# Side-chain changes in a minibinder against a Mycolicibacterium ABC transporter

Our target came from a Mycolicibacterium ABC transporter and may be just one domain of it: MPDTDFELAHAPVADPEAVRAAVQDAVRFGPYFGWHVGPVTTVLSRRELHEPTQLRSLLDAVGVSVGSDEGRVVASTLHYGFAARCWSLTLGVWQRGGVVLDLDGLGYVVNPSGSVDLTLNDFRGWDGSALSASEVADVMAATVIADQFEGFHTALRAVARVADGLLWGNAASALSSGARRIAAGRSDDRVTPVATALLARHPLAGKMTAAATGPWRRNTCCLWYRTRDHTKCGDCPLVD

We began with this 68-residue minibinder: GSVKLKFSDTLFMKIEKNPGYNSYDATVSHYNEKGELKELTYRVKSGYFPKFMKKFEENKEEFIKAVE

This is the structural model for those sequences.
Amino acid sequence: MPDTDFELAHAPVADPEAVRAAVQDAVRFGPYFGWHVGPVTTVLSRRELHEPTQLRSLLDAVGVSVGSDEGRVVASTLHYGFAARCWSLTLGVWQRGGVVLDLDGLGYVVNPSGSVDLTLNDFRGWDGSALSASEVADVMAATVIADQFEGFHTALRAVARVADGLLWGNAASALSSGARRIAAGRSDDRVTPVATALLARHPLAGKMTAAATGPWRRNTCCLWYRTRDHTKCGDCPLVD
Amino acid sequence: GSVKLKFSDTLFMKIEKNPGYNSYDATVSHYNEKGELKELTYRVKSGYFPKFMKKFEENKEEFIKAVE
Repeated sequence: MPDTDFELAHAPVADPEAVRAAVQDAVRFGPYFGWHVGPVTTVLSRRELHEPTQLRSLLDAVGVSVGSDEGRVVASTLHYGFAARCWSLTLGVWQRGGVVLDLDGLGYVVNPSGSVDLTLNDFRGWDGSALSASEVADVMAATVIADQFEGFHTALRAVARVADGLLWGNAASALSSGARRIAAGRSDDRVTPVATALLARHPLAGKMTAAATGPWRRNTCCLWYRTRDHTKCGDCPLVD
Repeated sequence: GSVKLKFSDTLFMKIEKNPGYNSYDATVSHYNEKGELKELTYRVKSGYFPKFMKKFEENKEEFIKAVE
């Protein structure tokens, strides 16, 4: 069993029509905040997505798309896109409808690039209107971290040599990025308090730091993130 | 199937497994002072169901307020 501290994962069920409206409205935040609509030729179940042959095929396709044959880079790339979609969809729906989308019933559409789009088999979710940000974070942890990430991390690491800490760092970074895009100076920001609660908890704790002058920063920022467009200022981890 | 529980003359719970999902729906039903039936459904991940039931049994008045 994954070591996740869930204190409340039983919020009231949301009206499916309210969930659907929130999902449709959330696409306004960007492409990662949407879900696949329209006809598809193949939709994978979670079990099918996790099969080693399937994952190797996705990794091969990502490798071609990004021009890398390094397994860790390719696995990290696939993983970040998956995490970003899960967080963005869930956060966007929360911002727009005050509901937490239930991701347990997700389907998956693979693209020629190796990226994975999400599909919804139904519009199920929890009504978070009477919940604190901490309680909403608990519900999100149950449906995103426990239902989507823990199994995906296990399956991915069975076919690629990628550190568990790197994957949780990606998950935390994707959460921060999605929340920042939604917040964007809004006075009615409902996602920052929830993201803050999630980032303070296992398994995301310690992966991001809240900067006094800006957004969250990834604590495992490597030399590769040196911004090469200017002199080293403020937030650069290297001292030249 | 479903399981129906009676806690008093005015307070009931119906528990249903969600087919194909790792969760239960628990519908709390309460007849208010006017005799009107009010209901609220909770979706509980299966691993948390014992904790949910403990919380319900220890805090019935809070759940009654929530359905109203």

Every structure and binding outcome here was computed, and none was measured.

Let's look at the site. The binder's fourth strand lay along a loop near the target's N terminus, with binder Thr41 hydrogen-bonded to target Val13, backbone to backbone. From that strand, Arg43 and Lys45 reached target Trp126 and the acidic surface beside it. A binder loop placed Tyr21 against target Asp104, Gly105 and Arg124, while the binder's first helix set Phe52 against target His10.

In each round, a script made changes to the best binder so far, which we'll call the parent.

## Round 1: Ser23Glu + Val44Asn

Ser23, on the third strand, only grazed target Arg124, and Val44, on the fourth, brushed target Ala9 and His10. The variant was predicted to bind worse. The model could not place it reliably, leaving no contacts to explain why.

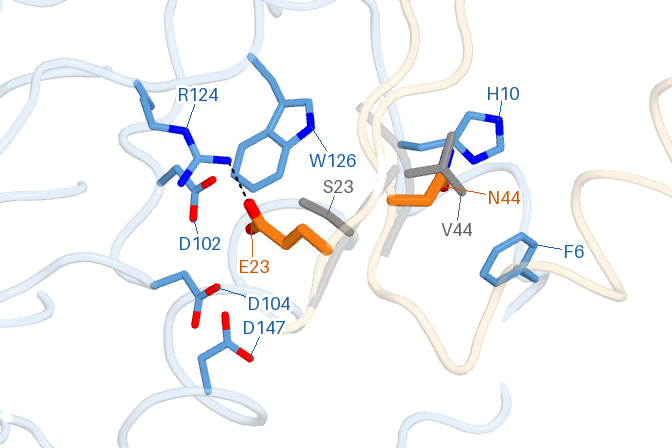
Ser23Glu + Val44Asn near target His10 and Arg124, with old side chains in gray, new ones in orange and target residues in blue. Dashes in these pictures mark polar contacts in a single prediction; some don't hold up in repeat predictions, and the text doesn't count them.

## Round 2: Lys45Leu + Tyr48Glu

Lys45 formed salt bridges with target Asp102 and Asp147 and leaned on Trp126. Tyr48, in the first helix, just reached target Phe6. By the model, this pair was less likely to bind, and its position was uncertain. Removing a positive charge while adding a negative one may have suited the acidic site poorly.

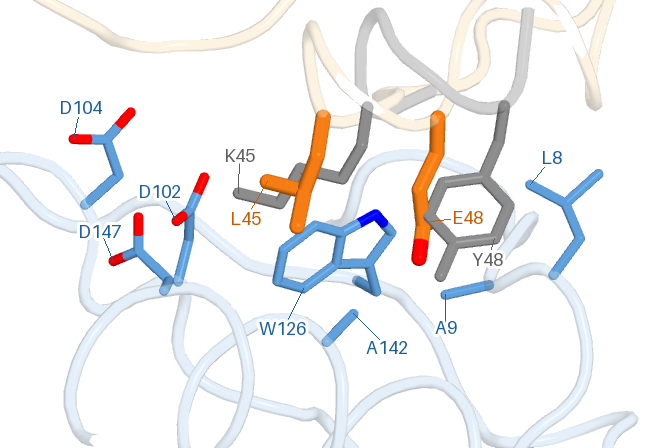
Lys45Leu + Tyr48Glu, with target Leu8, Asp102, Trp126 and Asp147.

## Round 3: Tyr21His + Lys45Asn

Besides its packing, Tyr21 hydrogen-bonded to target Asp122, while Lys45 bridged target Asp102 and Asp147. Predicted binding got worse, and no dependable arrangement emerged. Both replacements were shorter and perhaps fell short of their partners, though we can't separate their effects.

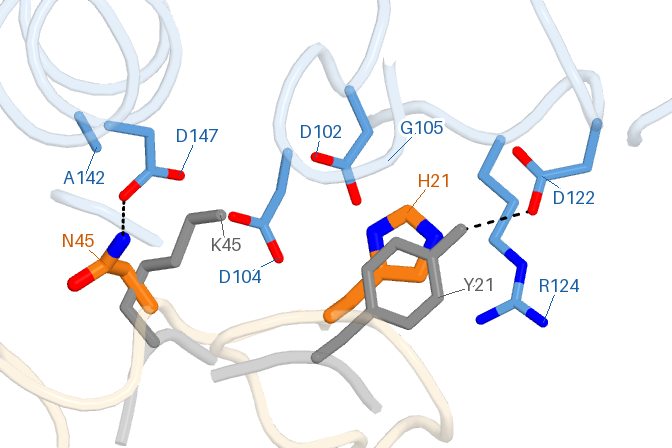
Tyr21His + Lys45Asn, with target Asp102, Asp104, Asp122 and Asp147.

## Round 4: Tyr48Phe + Phe52Ile

Both changes fell in the first helix, where Tyr48 skimmed target Phe6 and Phe52 rested on target His10. The model judged the variant less likely to bind and gave it no trustworthy placement. Losing the ring against the target histidine was one possible cause.

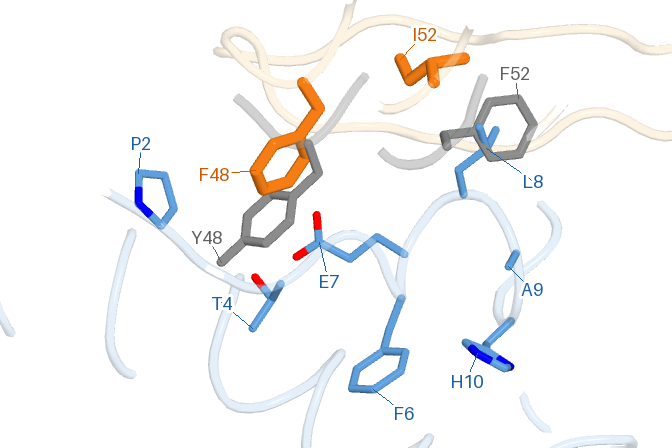
Tyr48Phe + Phe52Ile beside target Phe6, Leu8, Ala9 and His10.

## Round 5: Lys45Met

Here the lysine between target Asp102 and Asp147 was replaced on its own. The design was predicted to bind better and became the parent.

Met45 packed against target Leu8, Ala142 and Asp147. Binder Ser23 gained a hydrogen bond to target Arg124, and binder Tyr42 and Phe63 met target His10. Notice that the lysine's salt bridges were gone, as was the one from binder Arg43 to target Asp102. A charged group must shed water to enter an interface, and salt bridges don't always repay that cost. A long, flexible, neutral side chain probably fitted this partly nonpolar spot better.

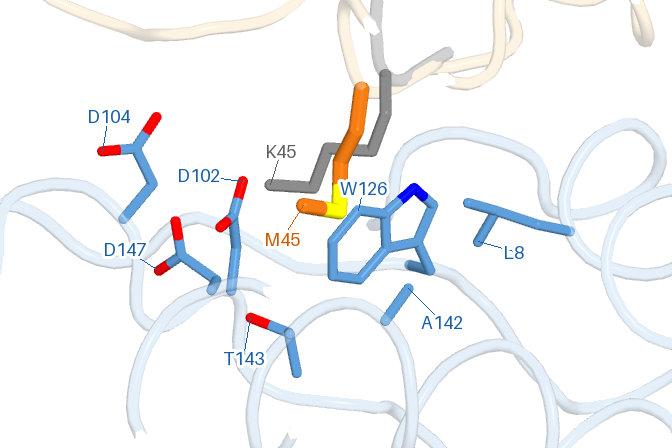
Lys45Met among target Leu8, Trp126, Ala142 and Asp147.

## Round 6: Val44Ala + Lys55His

Val44 now had no lasting contact with the target, and Lys55, in the first helix, lay against target His10. Together the changes made binding more likely, by the model, and both were carried forward.

Ala44 likewise had no lasting partner, and His55 stayed on target His10. Binder Arg43 recovered its salt bridge with target Asp102, which may have helped, but the contacts didn't reveal which change was responsible.

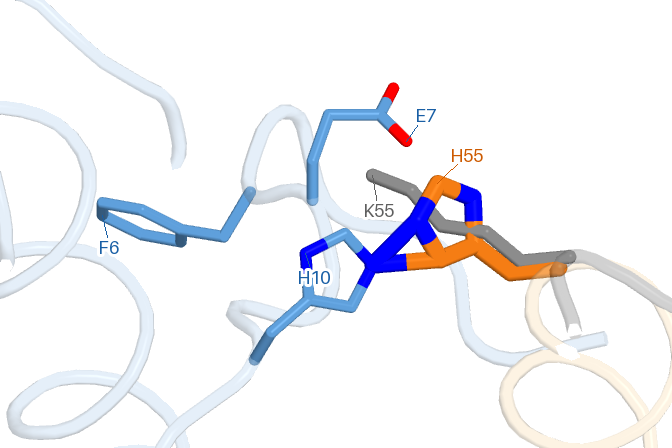
Lys55His, with target Phe6, Glu7 and His10.

## Round 7: Met45Lys + His55Tyr

In the new parent, Met45 touched target Ala142, Ala146 and Asp147, and His55 touched target His10. This variant was predicted to bind far worse.

Lys45 made salt bridges to target Asp102 and Asp147. Tyr55 packed against target Phe6 and His10, hydrogen-bonding to the latter. The binder also shifted, bringing its Tyr48 onto target Asp5 and its Phe52 onto target Ala9. Fresh contacts evidently didn't guarantee a better prediction.

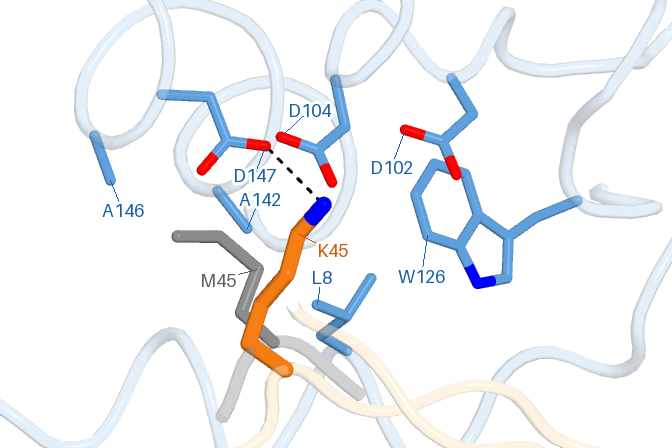
Met45Lys, with target Asp102, Ala142, Ala146 and Asp147.

## Round 8: Met45Lys

The same methionine, seated on target Ala142, Ala146 and Asp147, was now changed alone. By the model, binding became far less likely. Lysine formed a salt bridge with target Asp147 but gave up the packing on both alanines. So this change sufficed for a large loss, plausibly by putting charge where nonpolar contact was preferred.

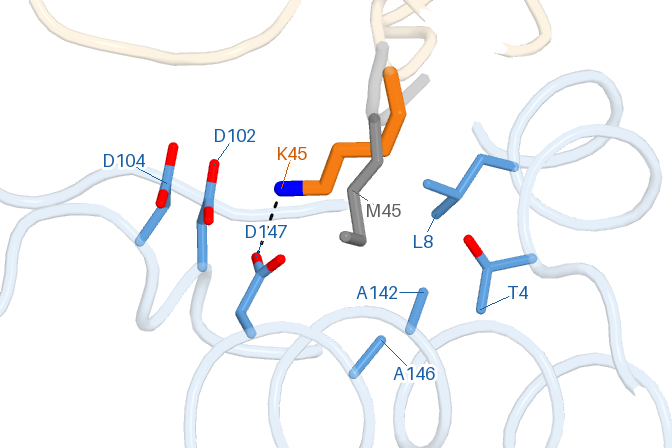
Met45Lys near target Leu8, Ala142, Ala146 and Asp147.

## Round 9: His55Tyr

Next came the other half of that pair, replacing the histidine that lay on target His10. Predicted binding was about the same, and the parent stayed. Tyr55 packed against the same residue, suggesting that either ring served and that the lysine drove the loss in round 7.

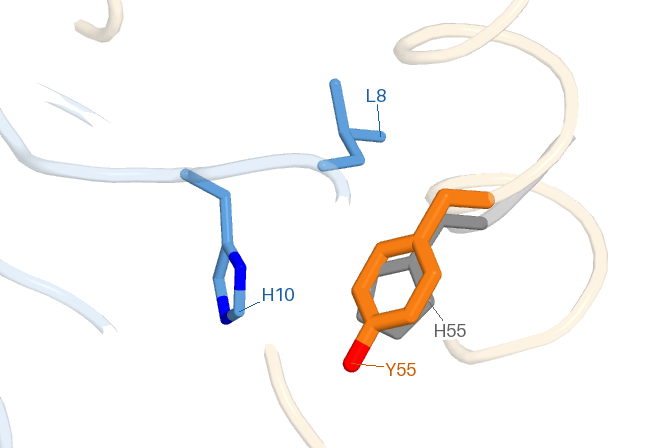
His55Tyr beside target Leu8 and His10.

## Round 10: Tyr21Trp + His55Ser

Tyr21 covered target Asp104, Gly105 and Arg124 and hydrogen-bonded to Asp122, while His55 sat on target His10. The result was a design predicted to bind much worse.

Trp21 spread across those residues and target Asp102, but without the hydrogen bond, and Ser55 hardly reached target His10. Binder Ser23 lost its bond to target Arg124, and binder Arg43 its bridge to target Asp102. The bulkier ring may have disturbed this polar network, although lost packing at position 55 could also have mattered.

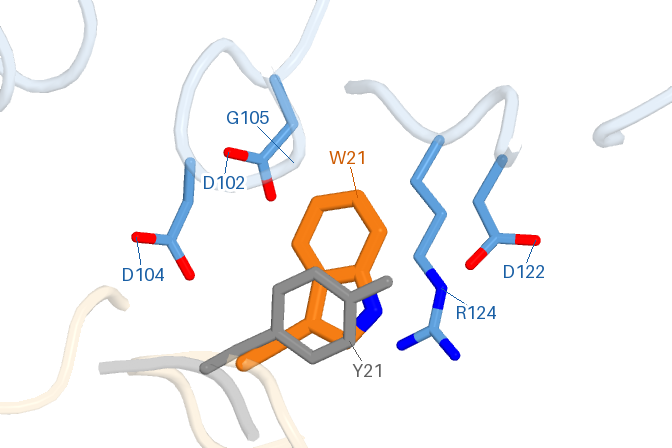
Tyr21Trp, with target Asp102, Asp104, Gly105, Asp122 and Arg124.

## Round 11: Tyr21Leu

This time only the tyrosine changed, with its packing and its bond to target Asp122. The model rated the variant less likely to bind. Leu21 still touched target Asp104 and Arg124, but not Gly105 or Asp122, and target Arg124 lost its hydrogen bond with binder Ser23 and its packing with binder Arg43. Tyrosine's pairing of a flat ring and a hydroxyl, which histidine, tryptophan and leucine all lack, probably suited this spot.

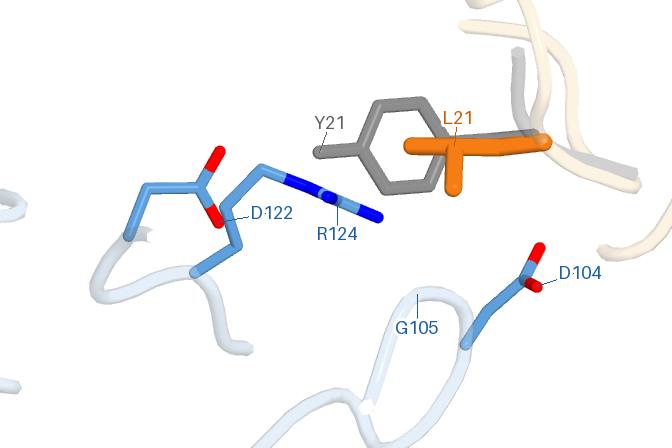
Tyr21Leu facing target Asp104, Gly105, Asp122 and Arg124.

## Round 12: Arg43Ile + Tyr48Trp

Arg43 packed against target Val13, Arg124 and Trp126, bridged to Asp102 and made a backbone hydrogen bond with Trp126. Tyr48 by now rested on target Leu8 and Ala142. Binding was far less likely by the model, which found no convincing complex. Isoleucine could not supply the salt bridge, and tryptophan may have crowded its neighbours, so either could have contributed.

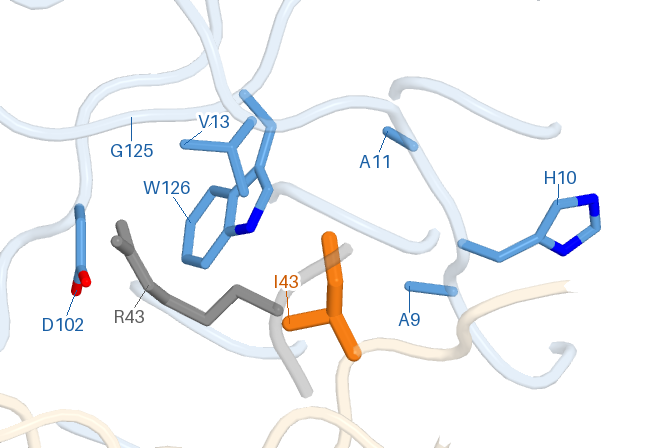
Arg43Ile, with target Val13, Asp102 and Trp126.

## Round 13: His30Tyr + Tyr48Phe

His30, on the third strand, had no consistent target partner, and Tyr48 lay on target Leu8 and Ala142. This design was predicted to bind better and took over as parent.

Phe48 settled against target Ala9, Ala142 and Ala146, while Tyr30 made no consistent contact. Binder Met45 gained packing on target Trp126 and Thr143, and binder Arg43 stopped packing against target Arg124. Dropping the hydroxyl plausibly suited the alanine patch, but an indirect effect of Tyr30 remained possible. Recall that Tyr48Phe had fared differently in round 4, on another parent and alongside Phe52Ile.

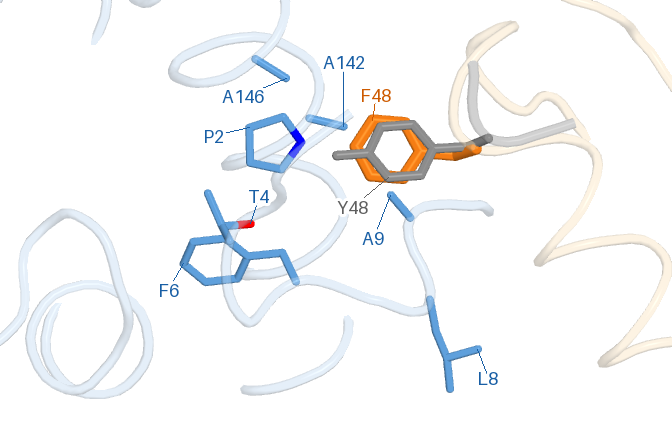
Tyr48Phe among target Leu8, Ala9, Ala142 and Ala146.

## Round 14: Arg43Met + Lys51Arg

Arg43 bridged to target Asp102, despite lying near the positive charge of target Arg124. Lys51, in the first helix, formed a salt bridge with target Glu7. With both replaced, the prediction was for worse binding.

Met43 kept the backbone hydrogen bonds to target Ala11 and Trp126 and packed against Asp102, Arg124, Gly125 and Trp126. Arg51 bonded to the backbone of target Phe6. Binder Asn18 replaced Ser23 as a partner of target Arg124, and binder Tyr21 added packing on target Asp102 and Asp122. Those gains apparently didn't make up for the missing salt bridges.

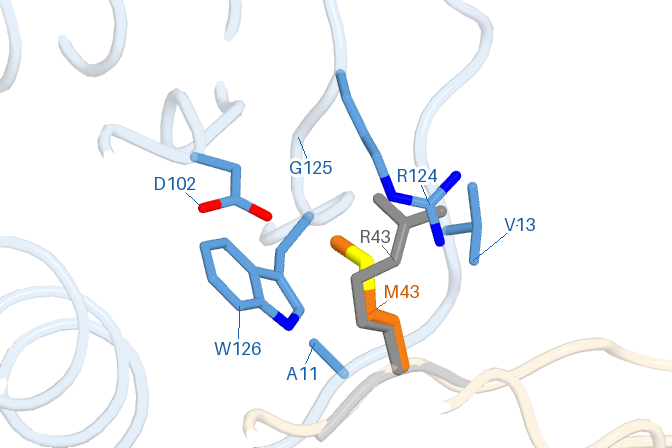
Arg43Met, with target Ala11, Asp102, Arg124 and Trp126.

## Round 15: Phe48Asp + Phe63Gly

Phe48 occupied the target's alanine patch, and Phe63, in the second helix, made only glancing contact with target His10. The model found this variant far less likely to bind and couldn't position it with confidence. Aspartate would bring charge to a nonpolar surface, and glycine may have loosened the binder's helix or core.

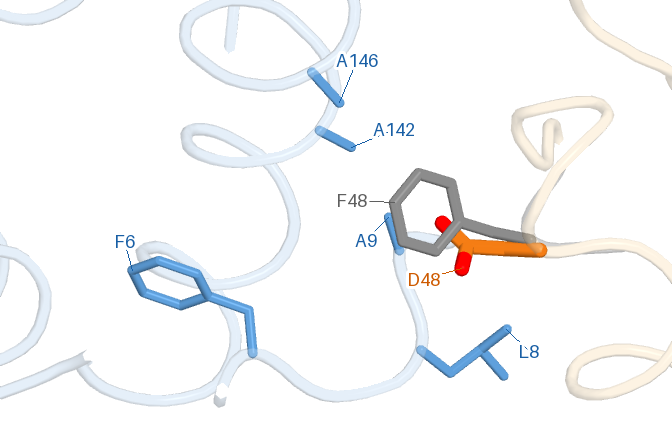
Phe48Asp near target Ala9, Ala142 and Ala146.

## Round 16: Phe48Tyr + Phe63Trp

The same two rings changed, one lying on target Ala9, Ala142 and Ala146, the other at the edge of target His10. Predicted binding was much worse.

Tyr48 touched target Phe6 and Ala146, and Trp63 had no stable target contact. Binder Tyr42 and Phe52 gained target Ala9, but Phe52 left target His10 and binder His55 left target Leu8. Binder Arg43 regained packing on target Arg124 but lost its backbone bond to Ala11. The restored hydroxyl, the larger ring at 63, or both may have upset the fit along the target loop.

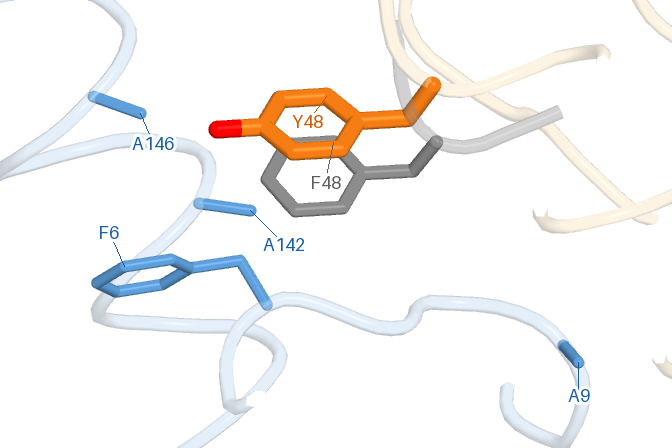
Phe48Tyr, with target Phe6, Ala9, Ala142 and Ala146.

## Round 17: Tyr42Val + Arg43Thr

On the fourth strand, Tyr42 covered target Ala11 and Pro12, while Arg43 engaged target Ala11, Val13, Asp102 and Trp126. The pair came out far less likely to bind, by the model, with no reliable bound structure. Valine and threonine generally favor strands, but were probably too short to replace these side-chain contacts.

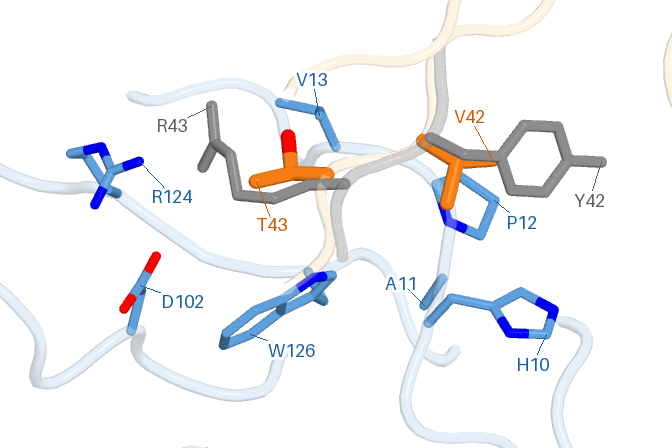
Tyr42Val + Arg43Thr laid onto the parent's pose, with target Ala11, Pro12, Asp102 and Trp126.

## Round 18: Met45Lys

In this parent, Met45 nestled against target Trp126, Ala142, Thr143 and Asp147. With lysine there, the design was predicted to bind far worse.

Lys45 formed salt bridges with target Asp102, Asp104 and Asp147 and kept much of the packing, though not on Ala142. Elsewhere, binder Ser23 lost target Arg124, binder Phe48 lost target Ala146, and binder His55 lost target His10. Accommodating the charge seemingly cost more than the bridges returned.

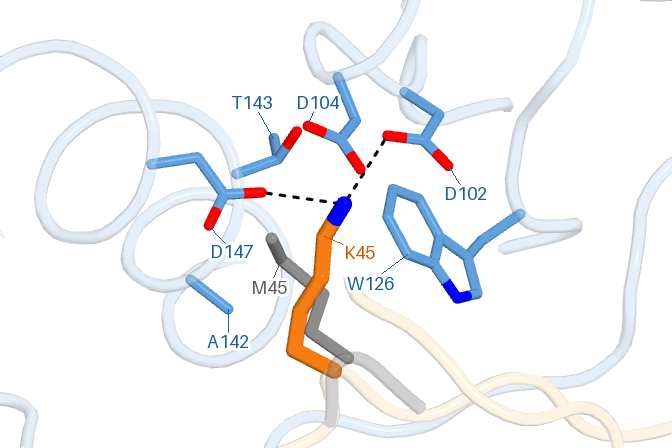
Met45Lys among target Asp102, Asp104, Trp126 and Asp147.

## The design with Lys45Met + Val44Ala + Lys55His + His30Tyr + Tyr48Phe

The best design came from round 13. It was predicted to bind far better than the starting one, with a confidently modelled interface.

Here is its sequence: GSVKLKFSDTLFMKIEKNPGYNSYDATVSYYNEKGELKELTYRAMSGFFPKFMKHFEENKEEFIKAVE

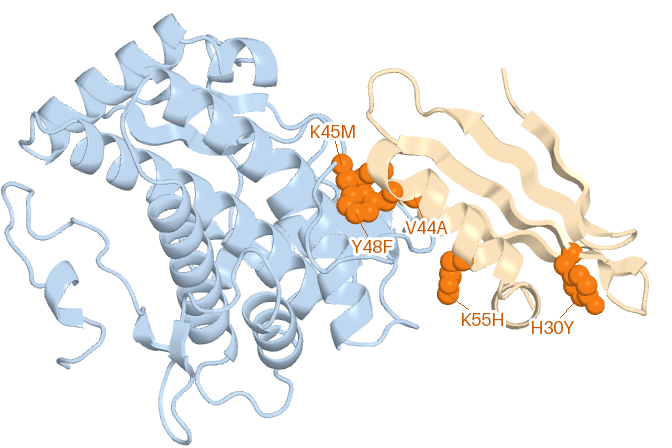
The whole final complex, with the target pale blue, the binder pale orange and side chains that differ from the start as orange spheres.

So what does this target want? The predictions favor a binder strand, positions 40 to 43, running along target Ala11, Pro12 and Val13 and held by backbone hydrogen bonds. They favor keeping a ring at 42 and an arginine at 43 that reaches target Asp102 and Trp126, though neither was changed alone. At binder position 21 they prefer tyrosine, which both packs and hydrogen-bonds to target Asp122.

Their clearest preference is for methionine over lysine at binder position 45, even among the target's aspartates. Nearby, on the evidence of paired changes, they favor phenylalanine at 48 against target Ala9, Ala142 and Ala146. Along that binder helix they support a lysine at 51 for target Glu7, and rings at 52 and 55 for target His10, with histidine and tyrosine about equal at 55.

The things to avoid, by these predictions, are charge at 45 or 48, short side chains at 42 and 43, and replacing Tyr21. Above all, be wary of choosing lysine simply because the surface looks acidic: at position 45, the model consistently preferred neutral packing to salt bridges.